Q: The target is a translation elongation factor-like protein.

Target sequence: MEEEQAQKDFGEEVGKVTHFFANINVAVIKLTEGELEDGDTIRIKGATTDFEQDVKSMQIDHEDIEKAEKGQEFGMKVKDRVRKHDKVYKT

Starting minibinder sequence: GSEYMSESDISKLMIYVRYSFTEDGIKDKEKINEVLNLLYEGLKKNGKVKKLSEKQEEELADELKEAIRQGKSREEVVKIIEKYLQ

Backbone model:
Amino acid sequence: MEEEQAQKDFGEEVGKVTHFFANINVAVIKLTEGELEDGDTIRIKGATTDFEQDVKSMQIDHEDIEKAEKGQEFGMKVKDRVRKHDKVYKT
Amino acid sequence: GSEYMSESDISKLMIYVRYSFTEDGIKDKEKINEVLNLLYEGLKKNGKVKKLSEKQEEELADELKEAIRQGKSREEVVKIIEKYLQ
């Protein structure tokens, strides 16, 4: 039905960027809904940001993780600059 | 905000330091984990650690990388970390 199409502009919003370490291109992302696993595809989008990439090499605290869950704040290499408050969508 | 590191600030620093090690080609995972565990324990043990500036974060990561490359002892690594736990 048409309700399904109305909900798929960018995929499911799952989180937001809370910090970016520009010298090593690492974003810190807070997952606010759902979950992410290695191999998922995400879109990071904000006023000056819009790109997709695969999820790989996530870290939380001092450990590598393969799955991020709601409420976690994790690091990830990103292929382009991001800014605080950019939104993260699971596609 | 607060003058002291939150749990989120600690998490961000740990993320930064770990990525910094692997980006600079440090491959000894056991030593990386040992150093990161010492850093984490130091940050958590002291309760109230003042937030680090971006320059201080970079300096800490650089000193720890060099300590790994030089084979410094556990005690020497702890001394490096303690300089930043003010």
């Amino acid at each position: 039905m048409e309700e399904e199409q109305a909900q798929k502009d960018f995929g499911e919003e799952v989180g937001k960027v809370t910090h970016f370490f520009a010298n090593i291109n690492v974003a810190v992302i807070k997952l606010t809904e759902g979950e992410l696993e290695d191999g998922d595809t995400i879109r990071i989008k904000g006023a000056t940001t819009d790109f997709e990439q695969d999820v790989k090499s996530m870290q939380i605290d001092h450990e590598d993780i393969e799955k991020a869950e709601k409420g976690q704040e994790f690091g990830m290499k990103v292929k382009d600059r991001v800014r605080k408050h950019d939104k993260v969508y699971k596609t | 905000g607060s003058e002291y590191m939150s749990e989120s600030d600690i998490s961000k620093l740990m993320i930064y330091v770990r990525y910094s090690f692997t980006e600079d080609g440090i491959k000894d995972k056991e030593k990386i984990n040992e150093v990161l565990n010492l850093l984490y324990e130091g940050l958590k043990k002291n309760g109230k650690v003042k937030k680090l500036s971006e320059k201080q974060e970079e300096e800490l990561a650089d000193e720890l990388k060099e300590a790994i490359r030089q084979g410094k002892s556990r005690e020497e690594v702890v001394k490096i970390i303690e300089k930043y736990l003010q």

A: All structures and effects here are computed rather than measured, with each outcome drawn from a comparison of predicted interfaces.

Q: With the starting binder as the reference, what does the swap I15H do?

A: The mutant is far less likely to bind, by the model. I15, on the binder's first helix, rests against F74 and G75 in a target strand, and with histidine there is no reliable placement of the binder. Glycine has no side chain, so this patch probably needs a nonpolar group to cover it, a role that a polar ring fills poorly.

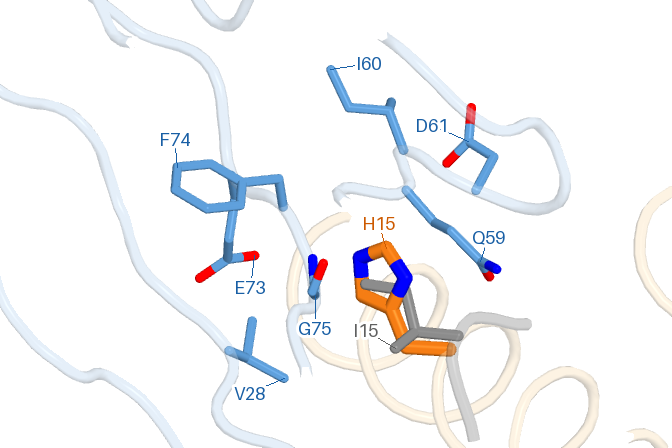
I15H is shown with the old side chain in gray, the new one in orange, and target residues including V28, F74 and G75 in blue. Each close-up shows one of several predicted models, with close polar atoms joined by dashes; the text goes by what most predictions agree on, which may be fewer bonds.

Q: What about I15G/Y19F/G42A?

A: It is strongly disfavored by the calculation, and no dependable bound structure emerges. Glycine strips away the binder side chain that covers target F74 and G75, and can also loosen a helix. That makes I15G a plausible cause, but its effect cannot be separated from the loss of the Y19 hydroxyl or from G42A, at a site with no lasting target contact.

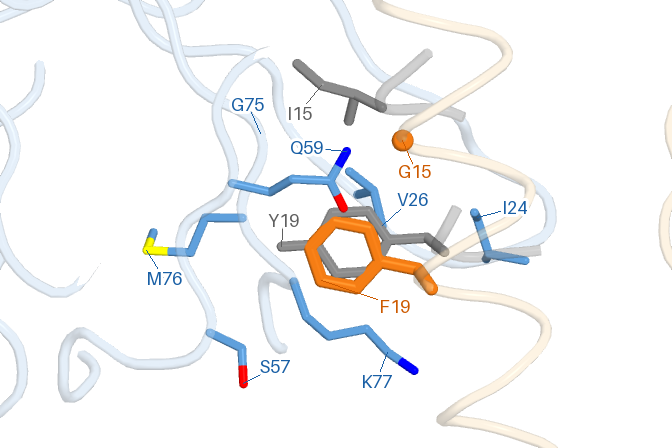
Y19F and I15G are shown with target V26, S57, Q59, G75 and M76.

Q: How does K12M fare?

A: It is level with the reference by the score and is not kept. Binder K12 lies against target H19 and V28 and forms a salt bridge with target E73. Methionine keeps the packing and loses the bridge, while binder I15 gains a backbone hydrogen bond to target D61. The charge at position 12 appears dispensable.

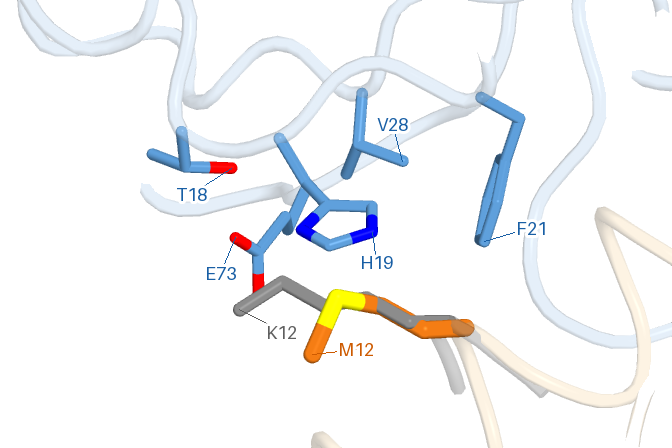
K12M is shown beside target H19, V28 and E73.

Q: And S6T?

A: Predicted binding is essentially unchanged, so serine stays. Position 6 is in a binder loop, where neither side chain makes a consistent contact with the target.

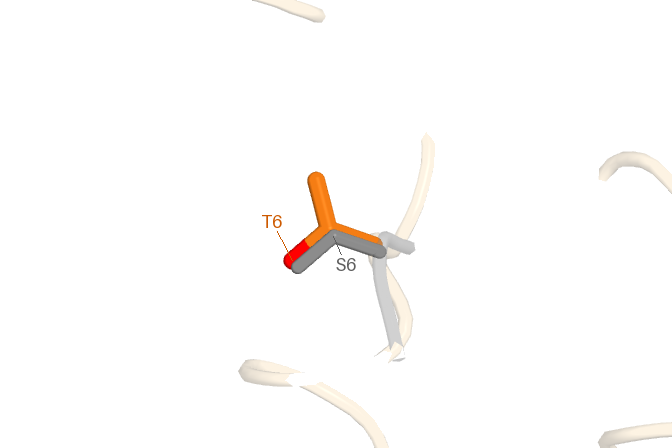
S6T is shown with no target residue near enough to draw.

Q: What happens with Y19F alone?

A: This mutant is predicted to bind more tightly and becomes the reference. On the first helix, binder Y19 nestles against target V26, Q59, G75, M76 and K77, and hydrogen-bonds to the backbone of target S57 and G75. Phenylalanine keeps that packing without the bonds, which perhaps fail to repay the cost of taking a hydroxyl out of water. This also points away from Y19F as the trouble in the earlier triple mutant.

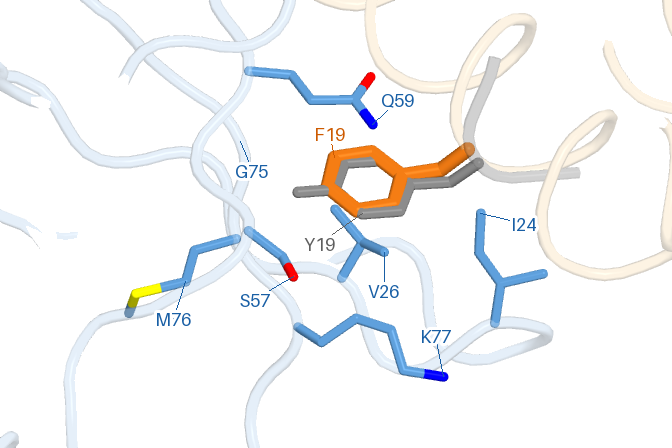
Y19F is shown among target V26, S57, Q59, G75, M76 and K77.

Q: What comes of S8E/F19I/S73T?

A: It is far inferior by the score, with no trustworthy bound arrangement. Binder S8 hydrogen-bonds to target E73, so glutamate there could bring like charges together. Branched isoleucine may also fit poorly where the binder's F19 ring lies. S73T is in a binder loop without steady target contact, though no single swap can be blamed.

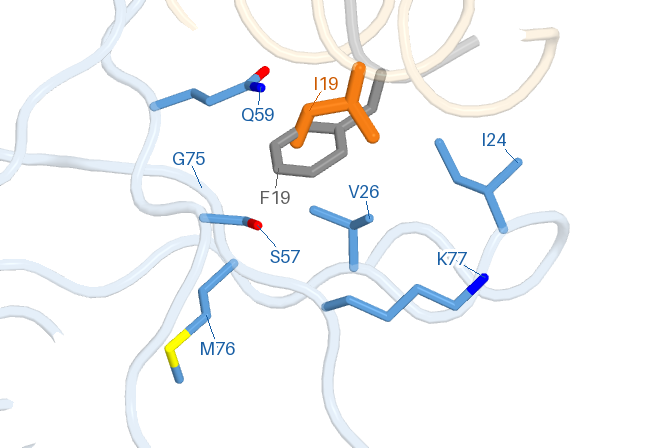
F19I is shown with target V26, Q59, G75, M76 and K77.

Q: What does Y16Q do?

A: The mutant is predicted to bind more weakly. Binder Y16, on the first helix, spreads across target F21, N23 and I24 and hydrogen-bonds to that asparagine. Glutamine retains only the F21 contact, suggesting that the broad ring is needed to span the target's strand and adjoining loop.

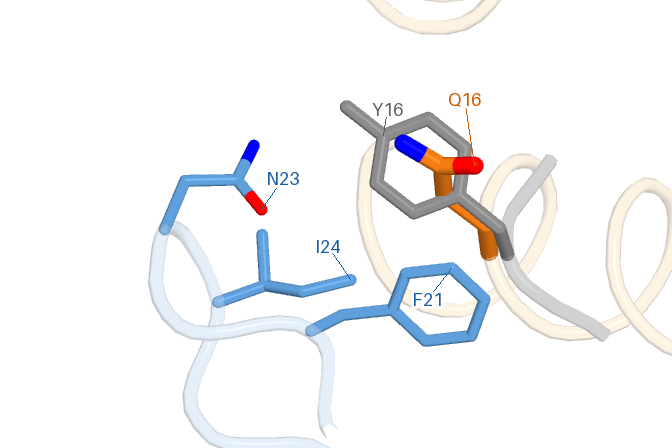
Y16Q is shown against target F21, N23 and I24.

Q: How about N37D?

A: The calculation has no real preference, and the reference stands. On the binder's second helix, asparagine and aspartate both hydrogen-bond to target H62. They are similar in shape, and the added charge brings no evident benefit.

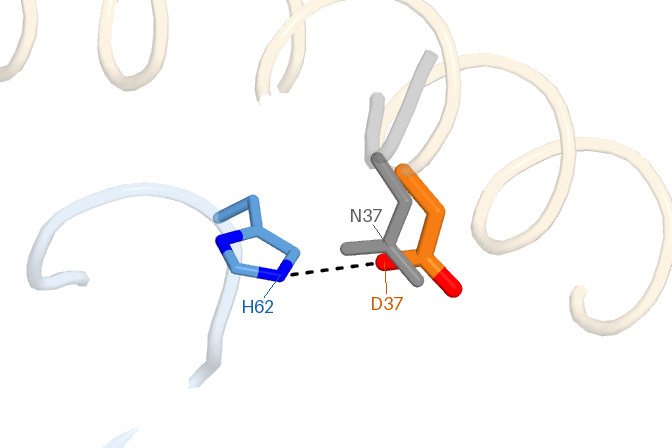
N37D is shown next to target H62.

Q: What is the effect of N33M?

A: It is favored by the calculation and is carried forward. This second-helix position only grazes target H62 with either side chain, so its own contacts do not explain the gain. Binder I15 picks up packing against target V28 and D61, which may reflect a subtle change in how the binder sits.

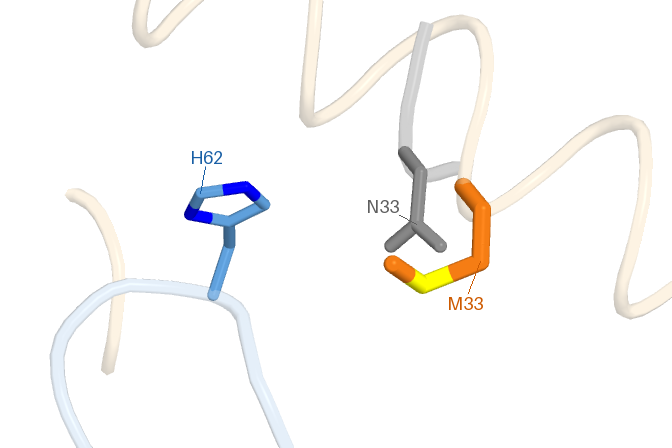
N33M is shown near target H62.

Q: And N37D with M33 in place?

A: It is about as likely to bind as the reference, by the model, and is left out. The hydrogen bond to target H62 again forms with either residue.

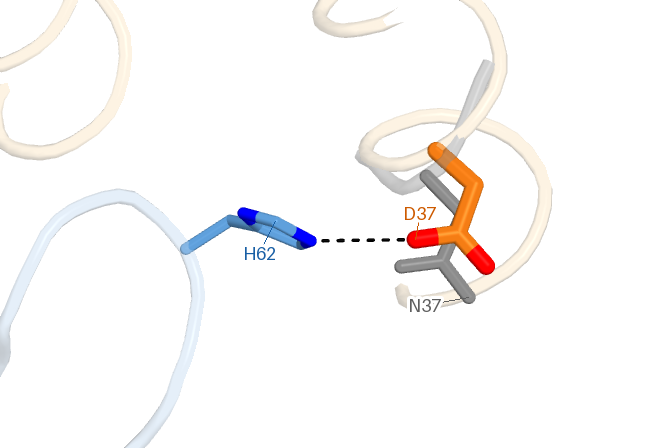
N37D is shown with target H62.

Q: What does F19M/E23N/L36G give?

A: This mutant is superior by the score and becomes the reference. Binder M19 covers target V26, Q59, G75 and M76 as phenylalanine does, but no longer reaches K77. At binder position 23, on the first helix, asparagine stays against target I24 and trades the salt bridge to target K77 for a hydrogen bond. L36G removes a second-helix contact with target H62, and binder I15 loses its contacts with target D61. The gain comes despite these losses, and cannot be assigned to one swap from this mutant.

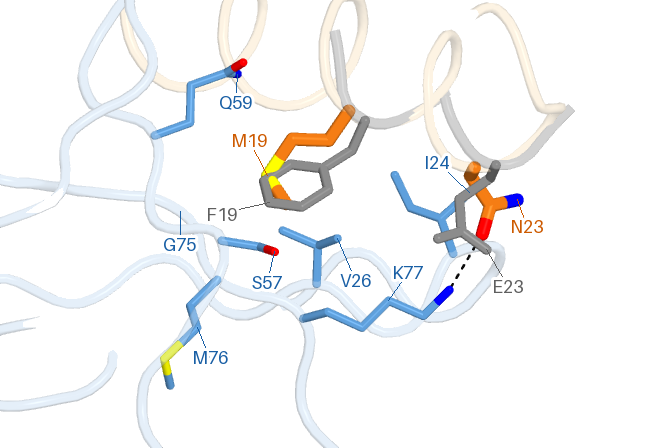
F19M and E23N are shown with target I24, V26, Q59, G75, M76 and K77.

Q: How does S2N/R18K/E57Q compare?

A: Predicted binding is much the same, so none of the swaps is kept. Like arginine, lysine at position 18 of the first helix touches target Q59 and H62 and bonds to the H62 backbone. It gives up the salt bridge to target D64, the hydrogen bond to Q59 and the contact with E63, while binder Y40 leaves target D61. Binder position 2 has no regular partner, and 57 only brushes target F21. Arginine's extra interactions seem expendable in this combination.

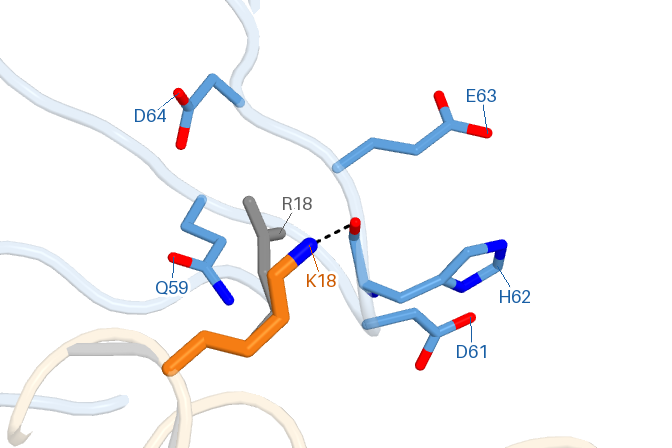
R18K is shown beside target Q59, H62, E63 and D64.

Q: What about N23Y in the binder?

A: The mutant is less likely to bind, by the model. Asparagine touches target I24 and hydrogen-bonds to target K77, whereas tyrosine leans on target V26 and K77 without that bond. Binder M14 also loses contact with target H62. In this background, the larger ring may be hard to accommodate without disturbing the helix's fit.

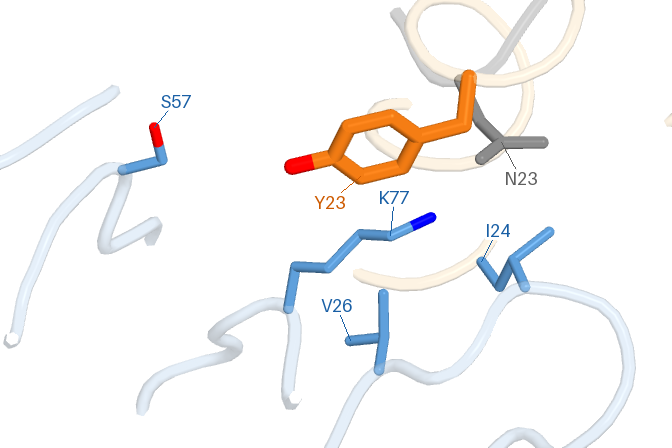
Binder N23Y is shown with target I24, V26, S57 and K77.

Q: What happens with S8R/M19F/E58I?

A: It is predicted to bind more tightly and takes over as the reference. On the first helix, R8 replaces serine's hydrogen bond to target E73 with packing and a salt bridge. Binder F19 meets the same target residues as methionine, and position 58, on the third helix, only skims target N23 before and after. Binder K12 loses target V28, and binder R18 loses target Q59. The new charge pair is an appealing explanation, but it is not tested alone.

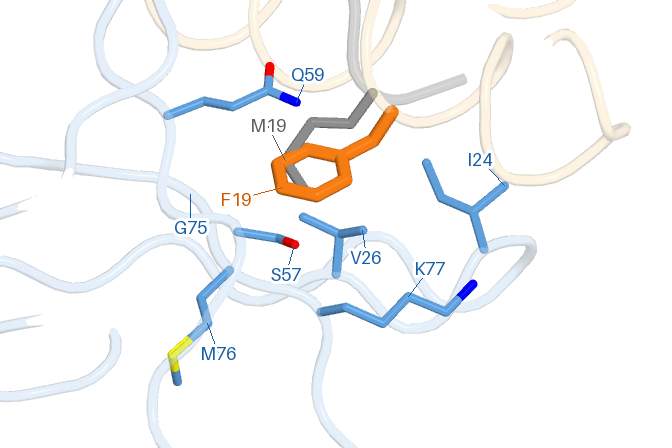
M19F is shown among target V26, Q59, G75 and M76.

Q: And G36L, which puts the original leucine back?

A: It is disfavored by the calculation, so glycine stays. Leucine regains its contact with target H62. Binder I15, R18 and N37 also gain interactions with target D61, Q59 and H62, respectively, but I15 comes off target F74. Bulk here may shift the binder toward the target's loop at the expense of the strand, so added contacts need not mean a better fit.

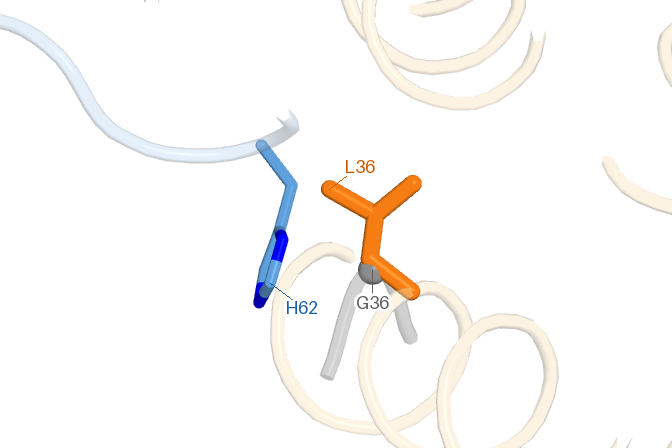
G36L is shown beside target H62.

Q: What does binder N23Y do on the present reference?

A: It is roughly equal by the score and is not adopted. Tyrosine again loses the hydrogen bond to target K77, but now stays on target I24 and bonds to the backbone of the target's own N23. Binder R18 also regains target Q59. These contacts may make up for the loss, so the swap's effect seems to depend on its surroundings.

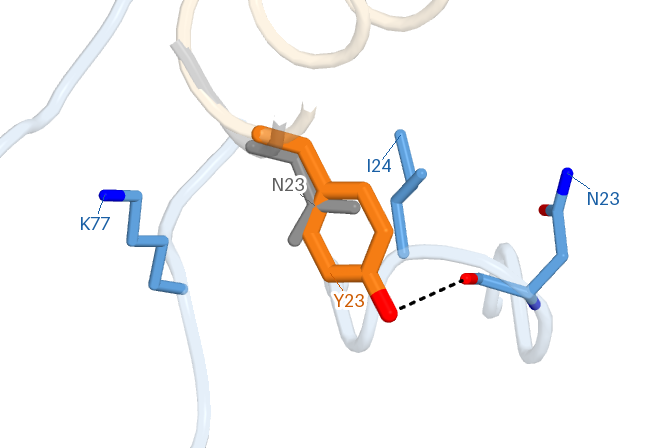
Binder N23Y is shown with target N23, I24 and K77.

Q: How about K12I/N23Y/N37D?

A: The calculation neither favors nor disfavors it, and the reference holds. Binder position 12 moves from target H19 to F21. Binder Y23 keeps target I24 and bonds to the target N23 backbone instead of K77, and binder D37 turns a glancing contact with target H62 into a hydrogen bond. Binder F19 gains target K77, while binder Y16 stops packing against target N23. The changes may cancel, or each may matter little.

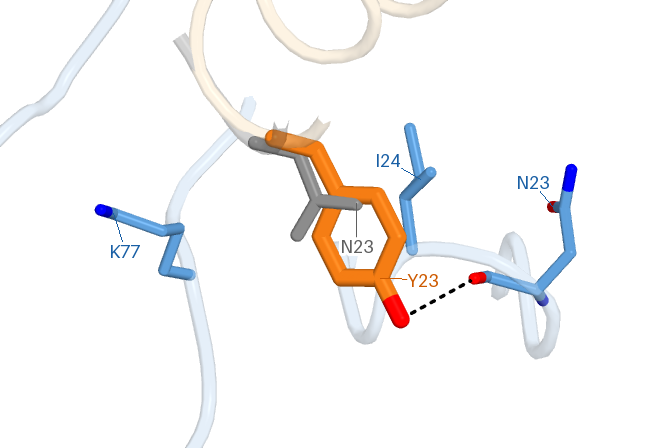
The binder swap N23Y is shown near target N23, I24 and K77.

Q: What comes of S2V/N23Y/G36L?

A: This mutant is inferior by the score. Binder position 2 still has no steady partner, and Y23 touches target I24 with no hydrogen bond to replace the one to K77. Binder L36 returns to target H62, and binder I15 and R18 again pick up target D61 and Q59. The resemblance to G36L alone makes leucine the likeliest cause, although the other swaps may contribute.

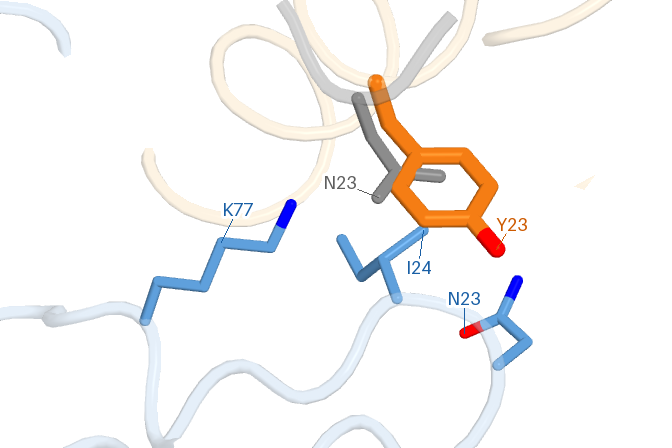
Binder N23Y is shown alongside target N23, I24 and K77.

Q: What does S11T do?

A: The mutant is predicted to bind more weakly, so serine stays. At this first-helix position both residues hydrogen-bond to target D61, and binder R18 gains contact with target Q59, so the contacts do not account for the drop. Threonine's extra methyl group may crowd the site or suit the helix less well.

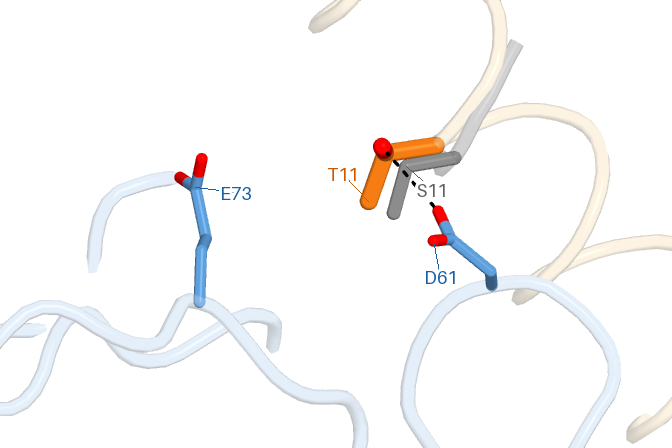
S11T is shown with target D61 and E73.

Q: Which design comes out best overall?

A: It is the reference carrying S8R/Y19F/E23N/N33M/L36G/E58I. By the model, it is far more likely to bind than the starting design, and its interface is predicted with confidence.

Final sequence: GSEYMSERDISKLMIYVRFSFTNDGIKDKEKIMEVGNLLYEGLKKNGKVKKLSEKQEIELADELKEAIRQGKSREEVVKIIEKYLQ

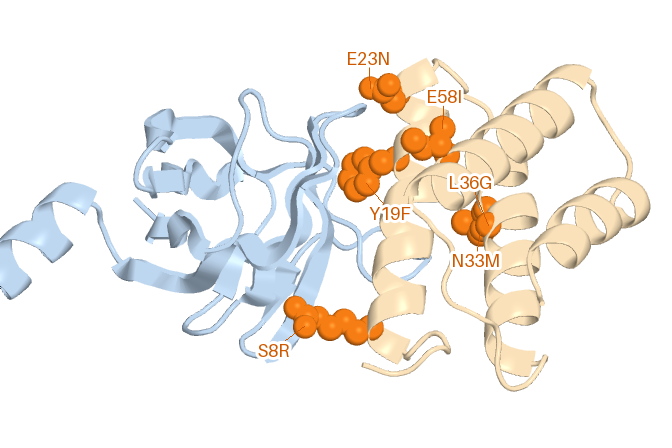
The whole final complex is shown with the target in pale blue, the binder in pale orange, and side chains that differ from the start as orange spheres.

Q: What does this target want from a binder?

A: The predictions favor a first helix that lays nonpolar side chains across the target's strands. Binder I15 covers target V28, F74 and G75, and binder Y16 spans target F21, N23 and I24. Binder F19 sits on target V26, Q59, G75 and M76, where it is preferred to tyrosine and where methionine also serves in combination.

Polar contacts surround this center: binder R8 with target E73, S11 with target D61, R18 with target H62 and D64, and N23 with target K77. Binder M14 and Y40 rest on target D61 and H62. On the second helix, methionine at 33 and glycine at 36 are favored, apparently for indirect reasons, while binder positions 12 and 37 tolerate the alternatives tried.

The predictions argue against histidine at binder position 15, glutamine at 16, threonine at 11 and a return to leucine at 36. Glycine at 15, glutamate at 8 and isoleucine at 19 are suspect too, though each appears only alongside other swaps. Tyrosine at 23 is at best neutral in the mutants that carry it.